# Side-chain substitutions in a nanobody against a mycobacterial CdiI domain protein

A helical surface rich in glycine and alanine offers a binder few side chains to grip. The site considered here, on a CdiI immunity protein domain-containing protein from Mycolicibacterium, mixes such small residues with nonpolar, acidic and basic ones. A binder has to cover the nonpolar parts without burying polar groups that lack a partner. All structures and binding effects described here are computational predictions that only experiments could confirm.

The target sequence, possibly one domain of the protein, is: MSEDSVSYAIQQFFGGNFHQDWDLEAENWQSVIDNYAVGKGPSRLHALAQDIDDLRQMHGEDELKVLMPRRAHAAYNPRPITYKEWLGLVADRLRGHAAAIEGGAAH

The starting binder is a 122-residue nanobody (VHH): QVQLVESGGGSAQPGGSLRLSCAVSGSLSSSNIMGWFRQAPGKQRELVARIASNGRYTNYADSVKGRFTISRDNGWNTVYLQSNSLKPEDSAVYYCNVVQFSPDSSEPSVYWGQGTQVTVSS

Numbering runs sequentially along each chain and follows no antibody scheme. All substitutions are in the binder. Each variant is built from and compared with the reference, the best design up to that point.

## Contacts in the three binding loops

The F101K variant is predicted to bind more weakly than the starting design. In CDR3, F101 lies against target R93, G96 and H97, whereas the lysine variant cannot be placed on the target with confidence. Lysine removes a broad nonpolar surface and brings a positive charge near the target arginine, and either could account for the loss.

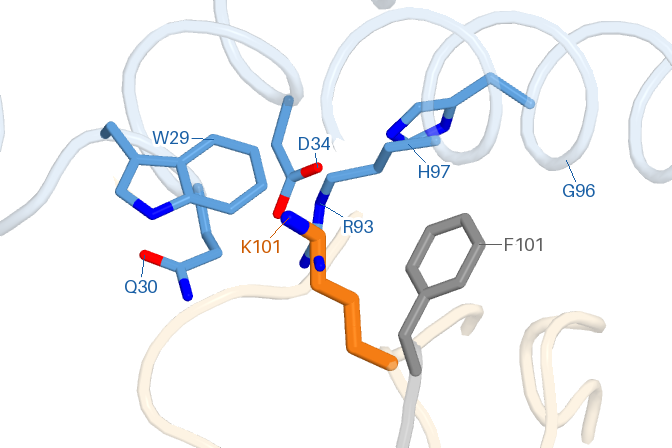
F101K overlaid on the earlier pose near target R93, G96 and H97, with the old side chain in gray, the new one in orange and target residues in blue. Here and below, any dashes link polar atoms that lie close in one sampled model; the description keeps to bonds found in a majority of the models.

With I33F, predicted affinity decreases sharply. The CDR1 isoleucine rests against target D34, V38 and H97, and its replacement leaves no reliable model of the complex. Both side chains are hydrophobic, so the size and flat shape of the ring are the likelier problem.

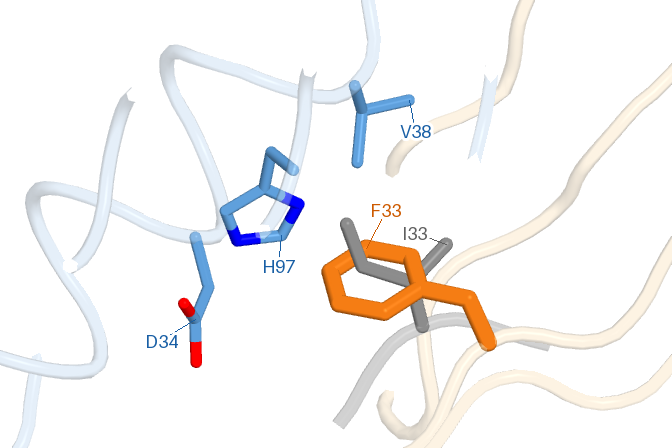
I33F beside target D34, V38 and H97.

Y57K, in CDR2, also lowers predicted affinity. The tyrosine hydrogen-bonds to target E25 and leans on target N35. Lysine could in principle pair with the glutamate, but no dependable pose emerges, so a nearby opposite charge appears insufficient to make up for the ring. The starting design remains the reference.

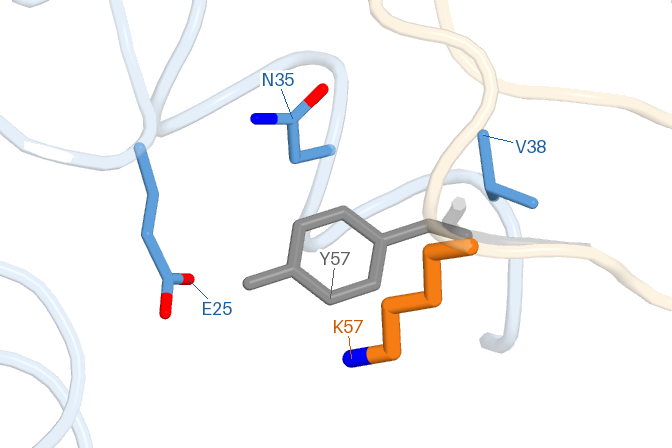
Y57K superimposed on the earlier pose, with target E25, N35 and V38.

## The CDR2 edge and the CDR3 contact with the helix

R56K/P108L is predicted to bind more tightly and becomes the reference. Where R56 only grazes target E25, K56 forms a salt bridge with it, and L108 keeps the proline's contact with target G96. Elsewhere, binder R50 gains a hydrogen bond to the backbone of target K40, and binder S106 leaves target D92. The charge pair and the larger nonpolar side chain are both plausible contributors, but their effects cannot be separated.

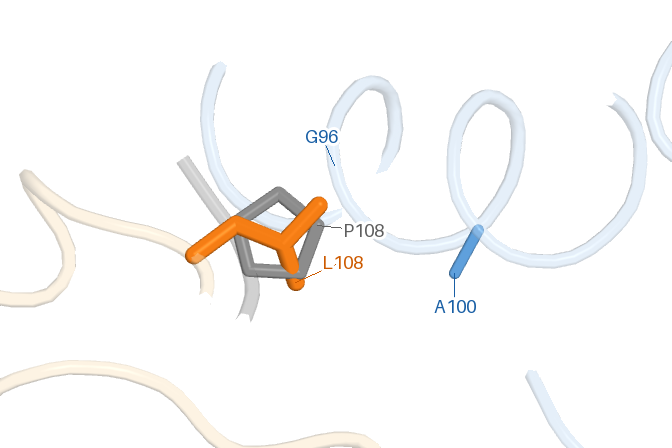
P108L next to target G96 and A100.

Predicted affinity increases with F101I, which is carried forward. The isoleucine retains the contacts with target R93, G96 and H97 and adds a hydrogen bond from its own backbone to R93. The neighboring backbone also engages, with binder S102 bonding to target R93 and binder P103 bonding to and resting on target Q30, although the R50 bond to target K40 is lost. A more compact hydrophobic side chain seems to let CDR3 settle closer to the target.

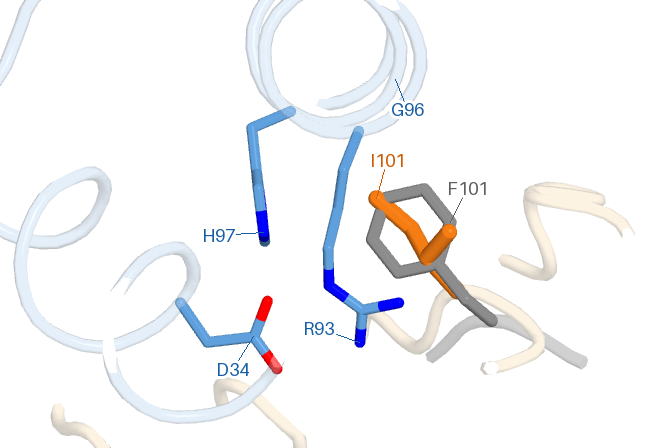
F101I with target D34, R93, G96 and H97.

The pair N54L/I101Y is predicted to bind far more weakly. In the reference, N54 only brushes target E25 and N35, while binder I101 both packs on the helix and bonds to target R93. The variant has no well-defined pose. Restoring a ring at 101 may undo the close approach of CDR3, but a leucine beside polar target residues could also be responsible.

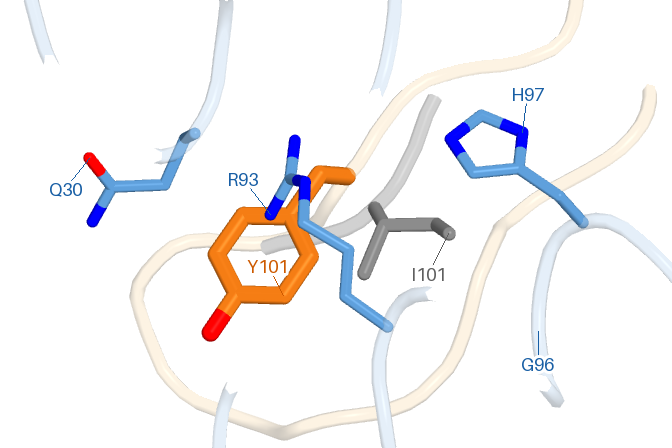
I101Y laid over the earlier pose near target Q30, R93, G96 and H97.

V110T causes a large decrease in predicted affinity. V110 makes only marginal contact with target A100 in this reference, and threonine is nearly the same shape, yet the variant's placement is uncertain. The contacts do not explain so large an effect. The hydroxyl may be poorly accommodated here, or it may disturb the base of CDR3.

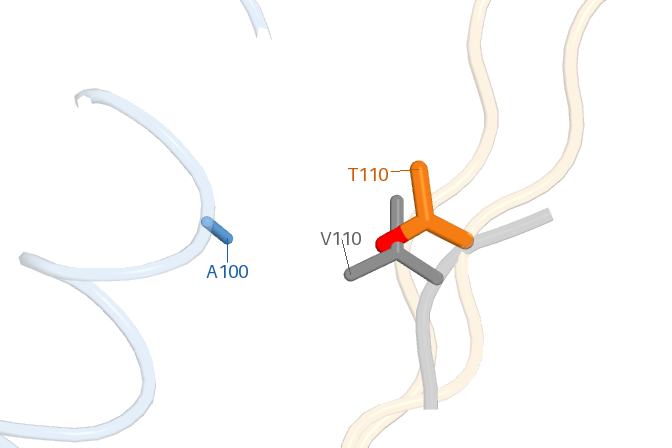
V110T beside target A100.

## The polar rim around target E25, E27 and Q30

Y57I/P103N is predicted to bind more tightly, and this variant becomes the reference. I57 gives up the tyrosine's hydrogen bond to target E25, but keeps contact with target N35 and extends it to V38. N103 stays against target Q30 and exchanges the proline's backbone bond to that residue for a hydrogen bond to target R93. Binder S31 loses its bond to target S31. Added nonpolar contact in CDR2 or the new polar contact in CDR3 could outweigh these losses, and neither substitution is tested alone.

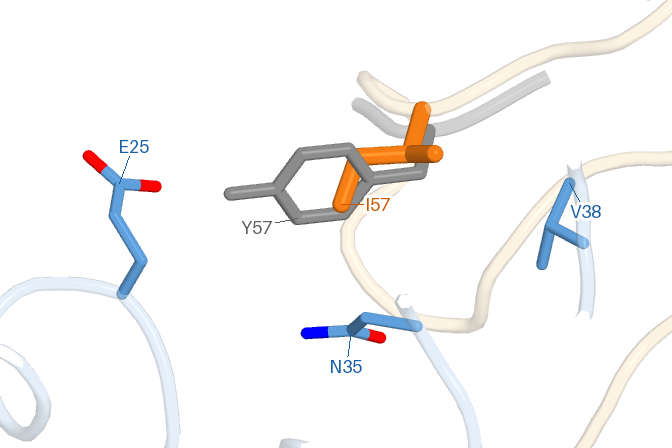
Y57I with target E25, N35 and V38.

For S30Y/N103R, predicted affinity decreases steeply. Y30 lies on target E27, which the serine scarcely reaches, and R103 makes a backbone hydrogen bond to target Q30 in place of the asparagine's contacts with Q30 and R93. Binder A52, I101 and S105 pick up contacts with target V38, D34 and R93, respectively. However, binder I101 loses its backbone bond to target R93, binder R50 its bond to target A37, and binder N59 its contact with target V38. Repulsion between the new arginine and target R93 could drive this rearrangement, though the tyrosine may contribute.

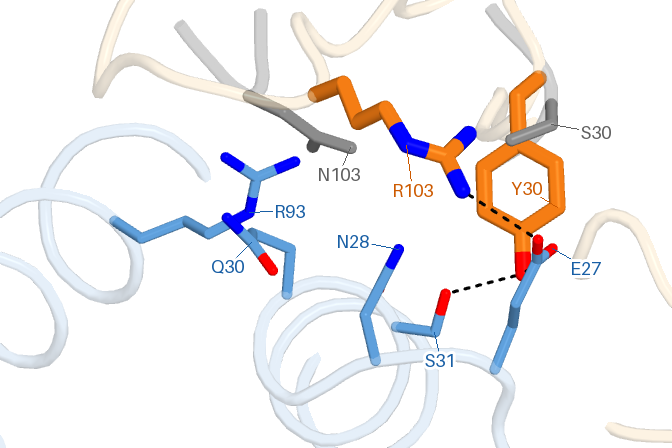
N103R and S30Y with target E27, N28, Q30, S31 and R93.

## The surfaces around target V38 and A100

The single substitution N59R is predicted to weaken binding greatly. N59, in CDR2, sits against target V38 and G39, and with arginine the complex is no longer modelled reliably. A long cationic side chain may fit poorly against this valine and glycine, particularly with target K40 next in the chain.

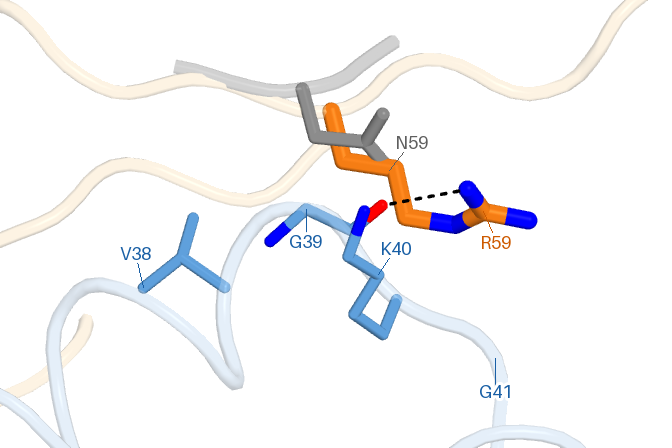
N59R near target V38, G39, K40 and G41.

A large decrease in predicted affinity also follows S102I/L108R. In the reference, the S102 backbone bonds to target R93 and L108 covers target G96 and A100, but the variant finds no convincing pose. Arginine would put a charge on a small nonpolar patch, while the branched isoleucine could alter the loop's conformation. Either could be the cause.

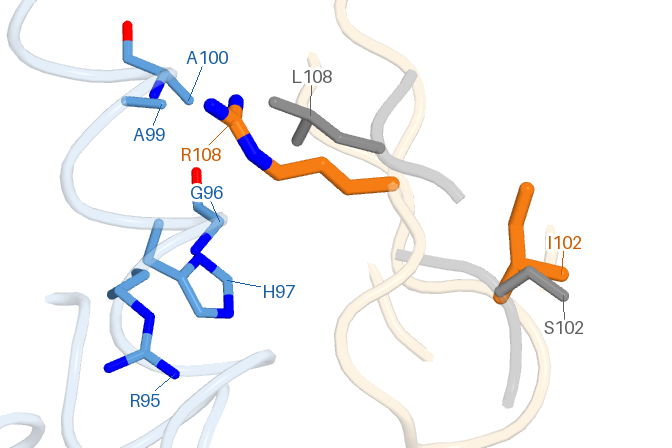
L108R and S102I overlaid on the earlier pose, with target R95, G96, H97, A99 and A100.

I33Y/N59L is predicted to bind much more weakly. Both original residues touch target V38, with N59 also reaching G39, and the new pair leaves the binding geometry unresolved. The result agrees with I33F in suggesting that position 33 has little room for a ring, so it says little about leucine at 59.

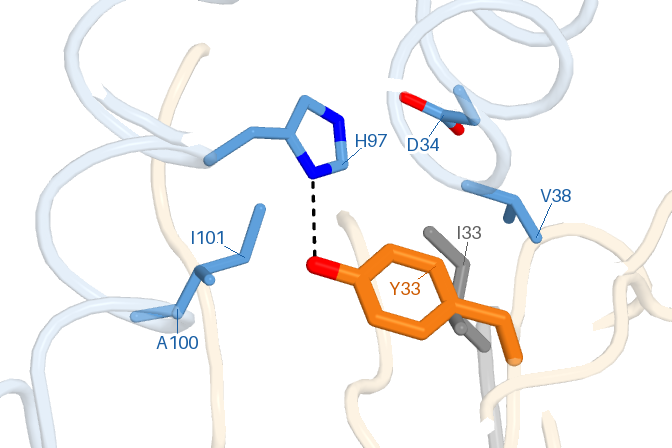
I33Y among target D34, V38, H97, A100 and I101.

With I57L/V110F, predicted affinity again decreases markedly. I57 rests on target N35 and V38, and V110 now lies against target A100, but no trustworthy pose is obtained for the variant. Both substitutions preserve hydrophobicity, which points to shape. The added bulk at 110 is the bigger chemical change, although altered branching at 57 may matter too.

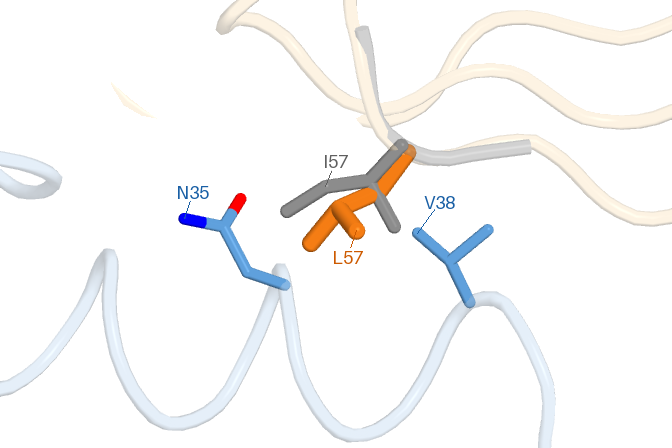
I57L beside target N35 and V38.

## CDR1 and CDR2 near target D34 to G39, and CDR3 near R93

S31G/N59S leaves predicted affinity essentially unchanged, and the reference is retained. Binder S31 touches target S31 and hydrogen-bonds to target D34, whereas glycine keeps only a faint contact with D34. S59 loses the contact with target G39 but stays on V38 and bonds to its backbone. Both smaller residues may be tolerated, or a gain at one position may offset a loss at the other.

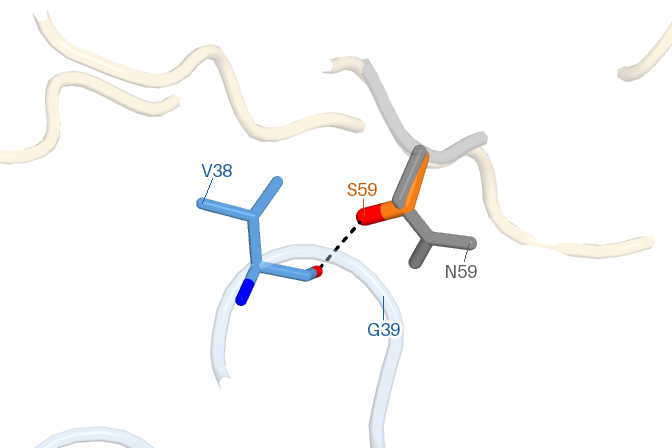
N59S with target V38 and G39.

I101F/N103D is predicted to bind more weakly. F101 still covers target R93, G96 and H97, but the backbone bonds from binder positions 101 and 102 to R93 disappear, as does the contact between binder L108 and target A100. D103 makes no lasting contact, despite a charge that could complement target R93. The backbone changes mirror those seen with F101I and suggest that the ring holds the loop away, though the loss of N103 may add to the effect.

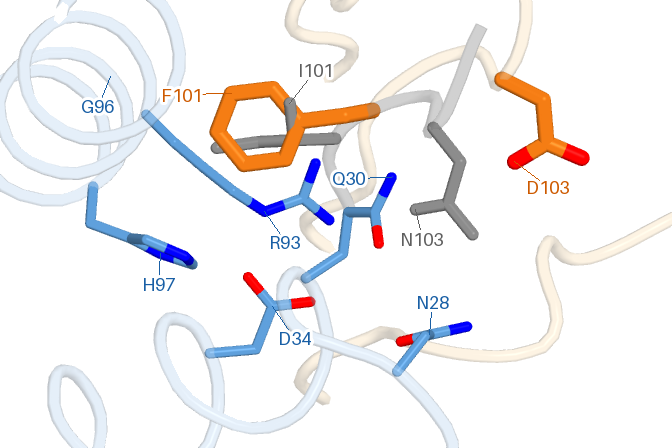
I101F and N103D with target N28, Q30, D34, R93, G96 and H97.

Predicted affinity decreases with I57N. The asparagine keeps the isoleucine's contacts with target N35 and V38 and even adds a hydrogen bond to the N35 backbone, so the contacts alone do not account for the result. That bond may fail to repay the cost of stripping water from an amide and placing it against a valine.

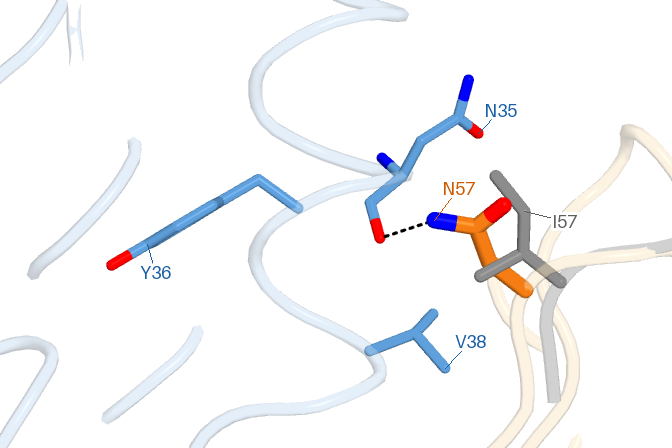
I57N near target N35, Y36 and V38.

The I33H/N59Q variant is predicted to bind far more weakly. It replaces the residues that contact target V38 and G39 with a polar ring and a longer amide, and its position on the target is indeterminate. This fits the earlier results for rings at 33 and a long side chain at 59, without showing which matters more.

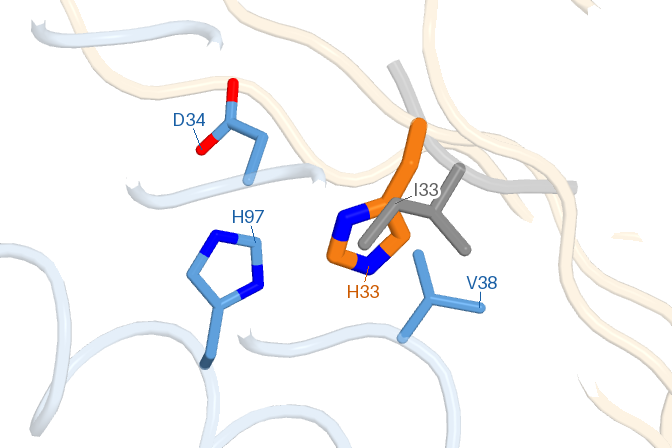
I33H with target D34, V38 and H97.

## What the site favors

The best design overall carries R56K/Y57I/F101I/P103N/P108L. It is predicted to bind much more tightly than the starting nanobody, with moderate confidence in the modelled interface.

Its sequence is: QVQLVESGGGSAQPGGSLRLSCAVSGSLSSSNIMGWFRQAPGKQRELVARIASNGKITNYADSVKGRFTISRDNGWNTVYLQSNSLKPEDSAVYYCNVVQISNDSSELSVYWGQGTQVTVSS

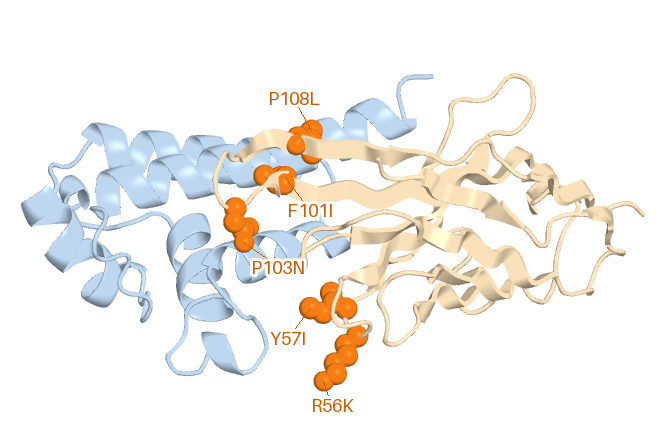
The final complex, with the target in pale blue, the binder in pale orange and side chains that differ from the start as orange spheres.

The predictions favor compact aliphatic side chains at the center of the interface. Binder I33 and I57 meet target V38, binder I101 lies along target R93, G96 and H97, and binder V99, L108 and V110 cover target A100. Single substitutions support isoleucine over phenylalanine at 33 and 101, isoleucine over asparagine at 57, and valine over threonine at 110.

Around this core, the favored polar residues are short and neutral: asparagine at 103, and asparagine or possibly serine at 59. CDR3 hydrogen-bonds to target R93, partly through its backbone, and binder R50 bonds to the backbone of target A37. Framework residues F37, R45 and W112 meet target G104, though neither they nor R50 and V99 are varied. The evidence for K56, N103 and L108 comes from paired substitutions, and the K56 salt bridge is not among the final model's main contacts.

The predictions argue against rings at 33 and 101, lysine at 57 or 101, arginine at 59 and threonine at 110. Paired variants also counsel caution with charges at 103 or 108 and added bulk at 110. On this target, a close nonpolar fit that leaves the CDR3 backbone within reach of R93 appears to count for more than an extra charge or an isolated hydrogen bond.